Engineer: The target is an SDR family NAD(P)-dependent oxidoreductase from Gryllotalpicola.

Target sequence: MRVALVTGVTSRLRPGFAQARELGKQGYHVIIGSSERGSAELLSAELRAEGLSATPMRLDLGDTAGYTEIAAEVHRRFGRLDALVIEDGRHVKALRAALSPLLDAVPVA

Starting binder: MLVILNAIITYEELRKRGVTDKEVADAALKLAEKYKKLGVEAIFKVIKGEEVVVSTMISRSANEKVTDNFLEEVVKVLEGN

Predicted structure:
Amino acid sequence: MRVALVTGVTSRLRPGFAQARELGKQGYHVIIGSSERGSAELLSAELRAEGLSATPMRLDLGDTAGYTEIAAEVHRRFGRLDALVIEDGRHVKALRAALSPLLDAVPVA
Amino acid sequence: MLVILNAIITYEELRKRGVTDKEVADAALKLAEKYKKLGVEAIFKVIKGEEVVVSTMISRSANEKVTDNFLEEVVKVLEGN
């Protein structure tokens, strides 16, 4: 199953939430990333109630030192990343750099 | 990998920069034309509400380094640098 990480989803009004729903309809497992754990849990539960595959994850875009731990958690739990939705361009390069092992990972064969 | 960048631009920022949302979108389209020759396939969507959201979707890219360079330039255009 393809995996999407969607950041900045602090409310259903964020553009990432609508995009997460669309990705879920396309067959992605969607990781709902929010700086607020409660919002991630609530909004991922809304998508699951619609029959979509979703998981909450606390993700603070302002904590760039934590990006390595986020990348490690995505790797450990899902083993792949196929889509990335980023809100606010200030963090796109740093987050992609931390995720690059998942993007460039060669299957063990 | 699919990449979507959601740049949120306030109308106050557009006013301070002396540009319209259309001018910002046109600058982003010029970047997309440049990078299409380098293998980046990108689509822009402009959503106007309380703020302007410029959503950049990269549907195909031949090279992750070229993709990062494109995203850096897109961020500069959208944020006014």
């Amino acid at each position: 199953m393809r995996v999407a990480l969607v950041t900045g989803v602090t409310s259903r009004l964020r553009p990432g939430f609508a995009q997460a729903r669309e990705l879920g309809k396309q067959g992605y497992h969607v990781i709902i990333g929010s700086s607020e754990r409660g919002s991630a849990e609530l909004l991922s539960a809304e998508l699951r109630a619609e029959g979509l595959s979703a998981t909450p994850m606390r993700l603070d875009l302002g904590d760039t030192a934590g990006y390595t731990e986020i990348a490690a958690e995505v790797h450990r739990r899902f083993g792949r990343l196929d889509a990335l939705v980023i809100e606010d361009g200030r963090h796109v390069k740093a987050l992609r750099a931390a995720l690059s092992p998942l993007l460039d990972a060669v299957p063990v064969a | 990998m699919l990449v979507i960048l959601n740049a949120i631009i306030t109308y106050e920022e557009l006013r301070k920069r002396g540009v319209t949302d259309k001018e910002v979108a046109d600058a982003a389209l010029k970047l997309a034309e440049k990078y299409k020759k380098l293998g980046v396939e990108a689509i822009f969507k402009v959503i106007k509400g309380e703020e302007v959201v410029v959503s950049t979707m990269i549907s195909r890219s031949a090279n992750e380094k070229v993709t990062d360079n494109f995203l850096e330039e897109v961020v500069k255009v959208l944020e006014g640098n």

Analyst: All structures and binding effects here are computed predictions, untested by experiment.

Engineer: What do binder edits A62->P, in a loop, and T67->L, in helix 3, do?

Analyst: The modelled interaction gets stronger, making this the current lead. T67 only grazed target R96, whereas leucine rests against it, plausibly suiting arginine's hydrocarbon stem. Position 62 stays off the target, though proline could also contribute.

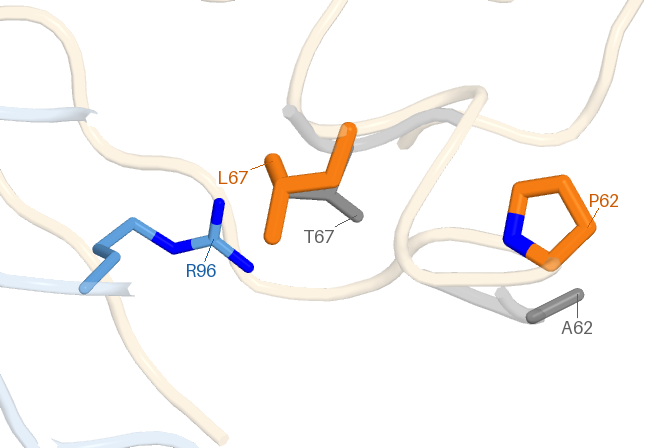
T67->L and A62->P are shown with target R96, with old side chains gray, new ones orange and target residues blue. In every panel, a dashed line is a polar contact in that particular model; a bond that most other predictions lack is treated as absent in the text.

Engineer: And N6->V in strand 1, with E64->H in helix 3?

Analyst: They are expected to hurt badly. No reliable placement emerges, so the new contacts are unknown. N6 hydrogen-bonded to target Q19 and E64 formed a salt bridge with target R96, roles that valine and a mostly neutral histidine probably cannot fill.

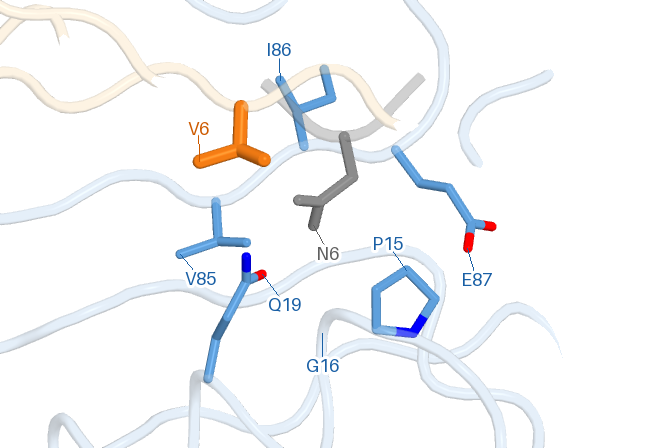
N6->V is overlaid on the earlier pose beside target P15, Q19, I86 and E87.

Engineer: How about I8->R in strand 1, V53->A in strand 3 and E79->Q in helix 3?

Analyst: The modelled interface deteriorates. Arginine pairs with target E87 but approaches the target's positive R14. Positions 8 and 53 both lose packing against target P15, and glutamine drops a hydrogen bond to target G89's backbone.

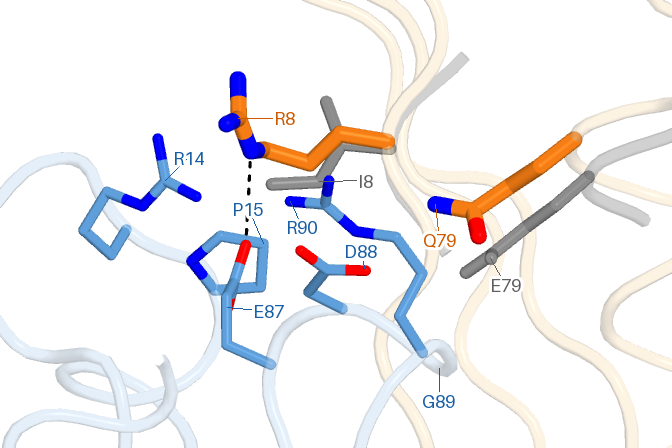
I8->R and E79->Q appear with target R14, P15, E87 and G89.

Engineer: What about L2->F in strand 1, L67->A and E79->M?

Analyst: This step is predicted to impair binding. Phenylalanine reaches target Y28, but alanine hardly reaches target R96 and methionine loses the bond to target G89. The losses may outweigh the aromatic contact.

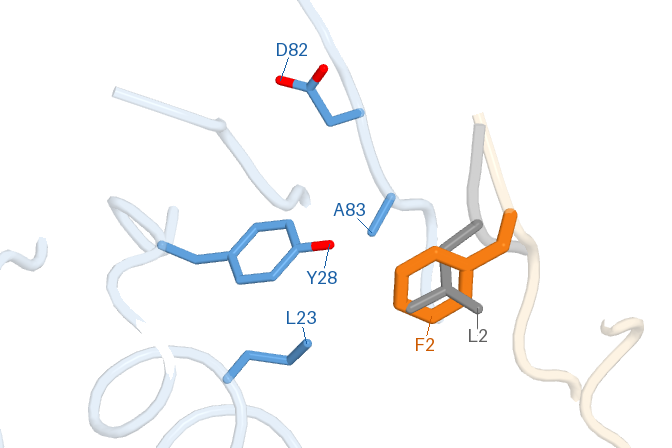
L2->F is shown with target L23, Y28, D82 and A83.

Engineer: And D26->E in helix 2, with S55->D in strand 3?

Analyst: Predicted binding gets much weaker, with no dependable pose. D26 had no lasting target contact, while S55 hydrogen-bonded to target Q19. A charge there may be poorly tolerated, though neither edit is isolated.

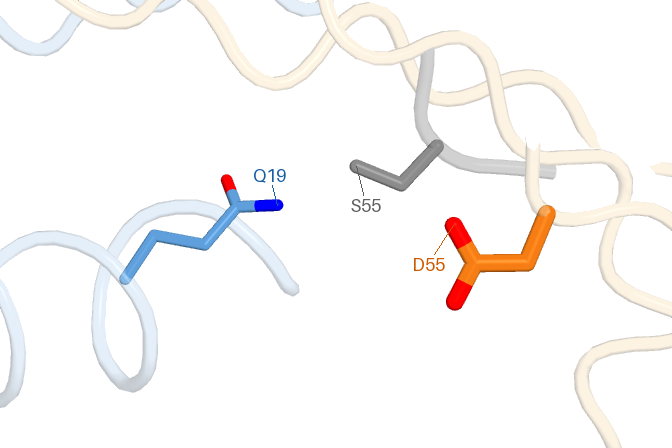
S55->D is overlaid on the earlier pose beside target Q19.

Engineer: What follows from L2->T and L5->M in strand 1, plus E79->Q?

Analyst: The modelled interaction weakens. Threonine keeps the backbone bonds to target D82 and L84, and methionine adds contact with target G89 and V92. Position 79 again loses its hydrogen bond, one possible cause.

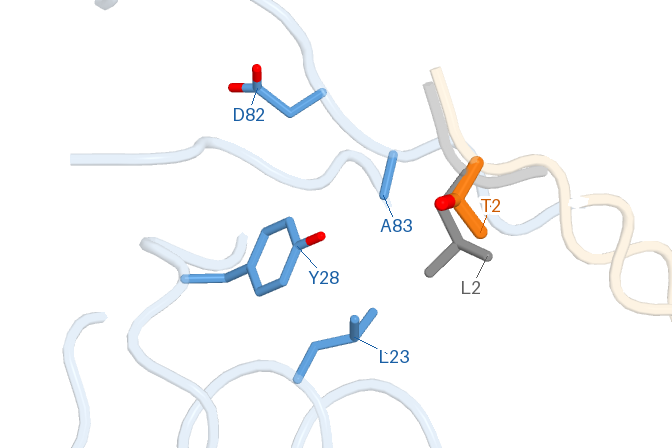
L2->T appears with target L23, Y28, D82 and A83.

Engineer: Suppose strand 1 takes I4->F and N6->F?

Analyst: The modelled interface deteriorates sharply. The binder shifts, and these positions lose their backbone bonds to target L84 and I86, along with the bond to target Q19. The rings are probably too bulky together for this strand pairing.

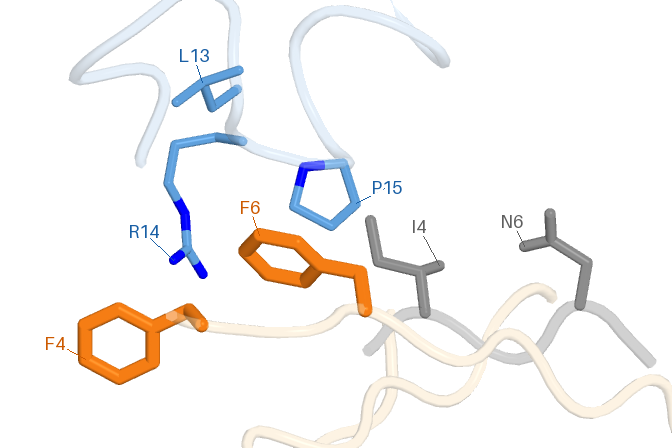
N6->F and I4->F appear with target L13, R14 and P15, the old binder overlaid on the new pose.

Engineer: What of K22->E and A32->R in helix 2, with L78->W in helix 3?

Analyst: They are predicted to improve binding greatly, and join P62 and L67 in the current lead. None steadily contacts the target, before or after. Elsewhere, binder M1 and V3 gain packing against target R96, and I4 against target Q19, while V53 leaves target P15 and S55 loses its hydrogen bond. An adjustment of the binder's fold is possible, but the contacts cannot assign credit.

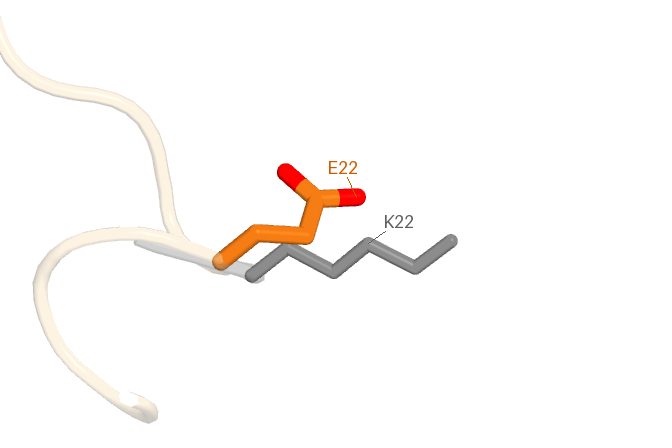
K22->E is shown with no target residue near enough to draw.

Engineer: And M1->K at the binder's N-terminus, with E64->M?

Analyst: The modelled interaction gets far weaker. Lysine gains a salt bridge with target D82 but gives up methionine's packing against target A83, L84 and R96. Uncharged M64 loses the salt bridge to that arginine.

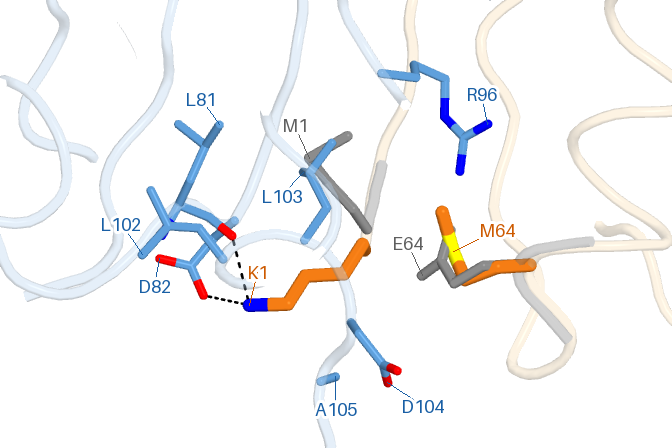
M1->K and E64->M appear with target L81, D82, R96 and L103.

Engineer: How do I8->T and E79->Y fare?

Analyst: Predicted binding is about unchanged, so the current lead stays. Threonine loses isoleucine's close fit against target P15 and E87, while tyrosine settles against target R90, which E79 only brushed. These changes may offset each other.

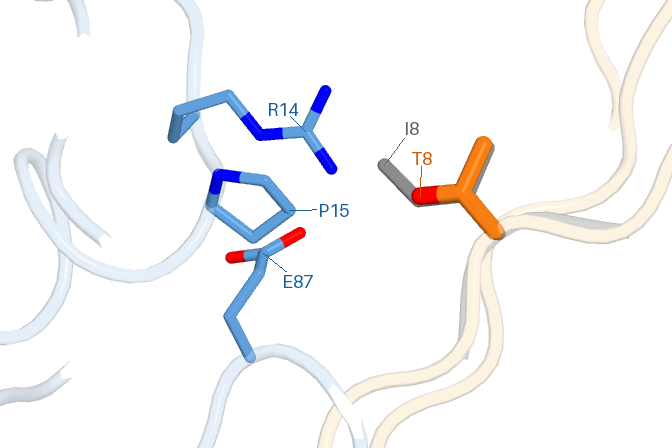
I8->T is shown with target R14, P15 and E87.

Engineer: What about L2->V, I4->T and, in strand 3, T56->S?

Analyst: This step is expected to hurt considerably. The backbone pairing survives and serine gains a hydrogen bond to target Q19, but position 4 stops packing against that glutamine. Binder V3 and L71 also leave target R96. Backbone bonds alone appear insufficient.

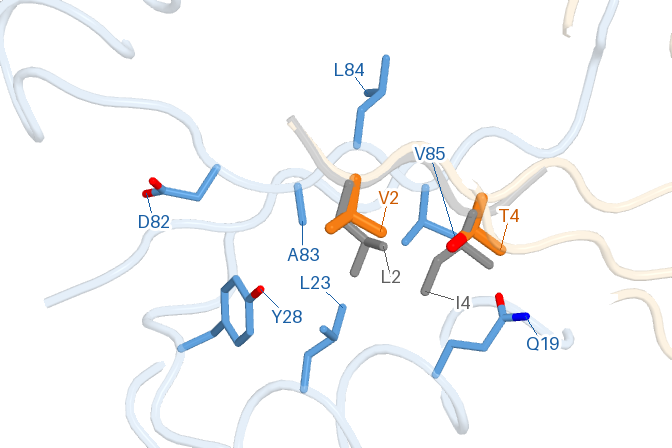
I4->T and L2->V appear with target Q19, A83, L84 and V85.

Engineer: And L5->Y, with E64->Y and L71->F in helix 3?

Analyst: The modelled interface deteriorates markedly. Y5 trades target I86 for V92 and a hydrogen bond to R96. Y64 touches that arginine without complementing its charge, and F71 leaves it for target G89. Aromatic bulk seems a poor substitute here.

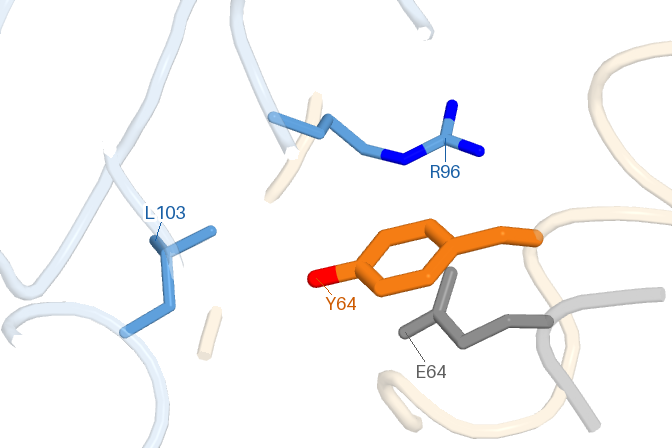
E64->Y appears with target R96 and L103, the old binder overlaid on the new pose.

Engineer: What happens with L29->E in helix 2, T56->V and E64->P?

Analyst: They are predicted to impair binding severely. Proline loses the salt bridge and backbone bond to target R96, plus contact with target L103. Binder M1 loses packing too. Neither E29 nor V56 engages the target, though either could affect the fold.

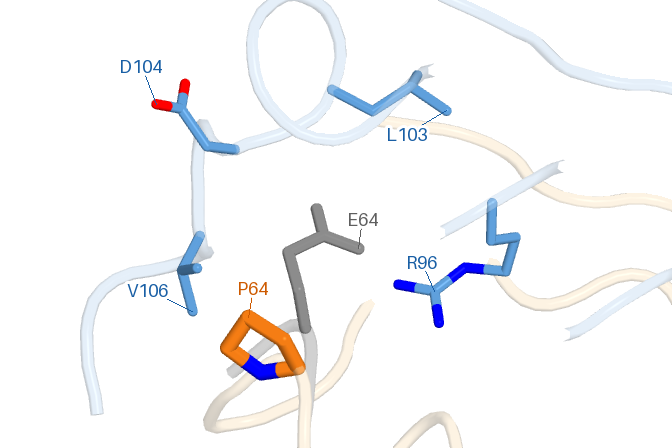
E64->P is shown with target R96, L103, D104 and V106.

Engineer: How about I8->T with A28->S and K36->R in helix 2?

Analyst: The modelled interaction becomes much weaker. Threonine only skims target R14 and E87, and binder M1 and V3 leave target R96. The helix edits lie off the interface, and I8->T was tolerated alongside E79->Y, so the cause is unclear.

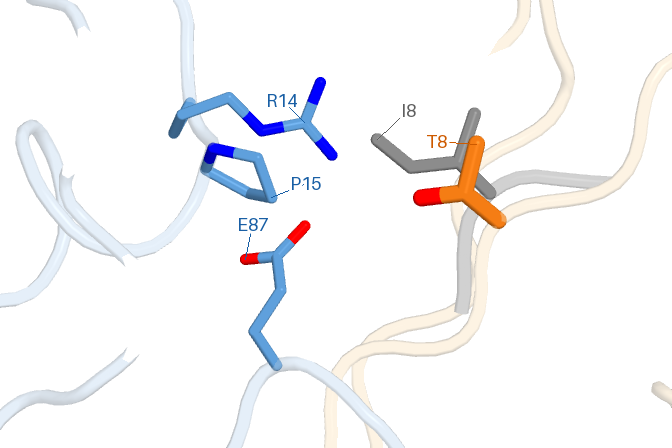
I8->T appears beside target R14, P15 and E87.

Engineer: And I8->T with I47->N in strand 2?

Analyst: Expected binding falls steeply. Position 8 loses target P15 and E87, and packing around target R96 thins. Position 47 has no steady target contact either way, but a polar replacement might unsettle the binder's own sheet.

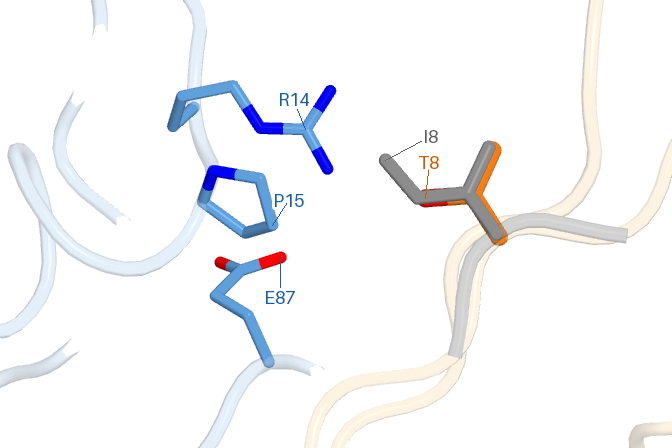
Target R14, P15 and E87 are drawn with I8->T.

Engineer: What do L5->M, I8->R and, in helix 3, E72->P do?

Analyst: The modelled interface deteriorates greatly. Methionine again adds target G89 and V92, but arginine faces the like charge of target R14. Proline removes the salt bridge with target K93 and may distort the helix.

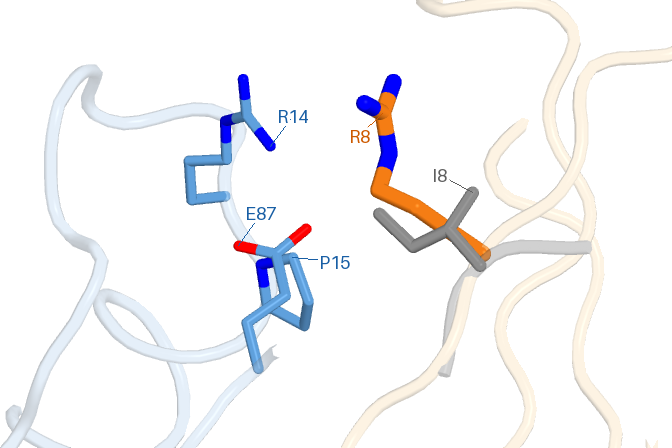
I8->R is shown with target R14, P15 and E87.

Engineer: And E72->D with E79->N?

Analyst: This pair is expected to hurt substantially. Aspartate keeps the charge but loses the salt bridge to target K93, presumably because it is shorter. Asparagine loses only glancing contacts with target G89 and R90, while binder M1 and V3 leave target R96.

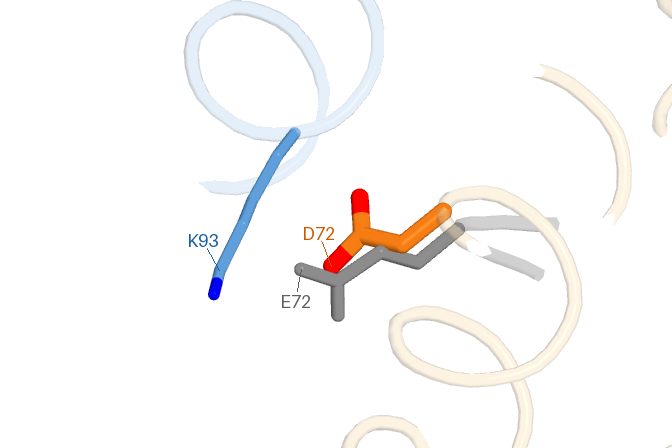
E72->D appears with target K93.

Engineer: Which design is best overall?

Analyst: The current lead, carrying K22->E, A32->R, A62->P, T67->L and L78->W. It is predicted to bind far better than the start, with a confidently modelled interface.

Its sequence: MLVILNAIITYEELRKRGVTDEEVADAALKLREKYKKLGVEAIFKVIKGEEVVVSTMISRSPNEKVLDNFLEEVVKVWEGN

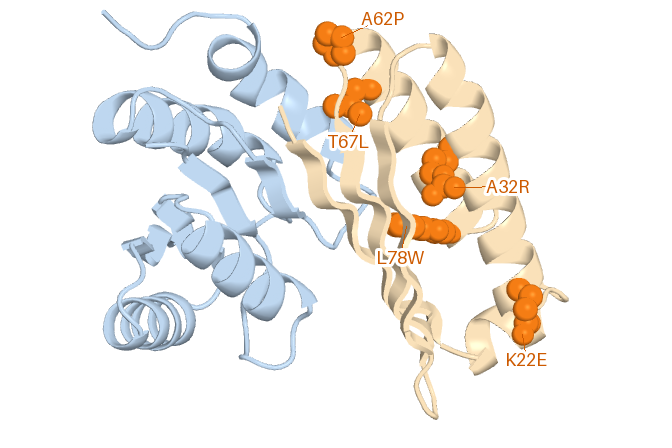
The whole complex shows the target in pale blue, the binder in pale orange and the changed side chains as orange spheres.

Engineer: What does this target want from a binder?

Analyst: The predictions favor a binder strand whose L2, I4 and N6 pair through their backbone with target D82, L84 and I86. Its side chains include a flexible, nonpolar M1 against target L81 through L84 and L103, a branched hydrophobic I4 against target V85, and a small polar N6 bonding to target Q19. Binder I8 covers target P15 and E87.

Along helix 3, they favor acidic E64 and D68 and nonpolar L67 and L71 around target R96, joined by binder M1 and V3, with glutamate's reach at position 72 for target K93. E22, R32 and W78 are favored as a group despite lying off the interface.

Because the edits came in combinations, the cautions are inferences: avoid bulky rings at binder positions 4 and 6, positive charge at 1 or 8, aspartate at 55, and removing either glutamate at 64 or 72.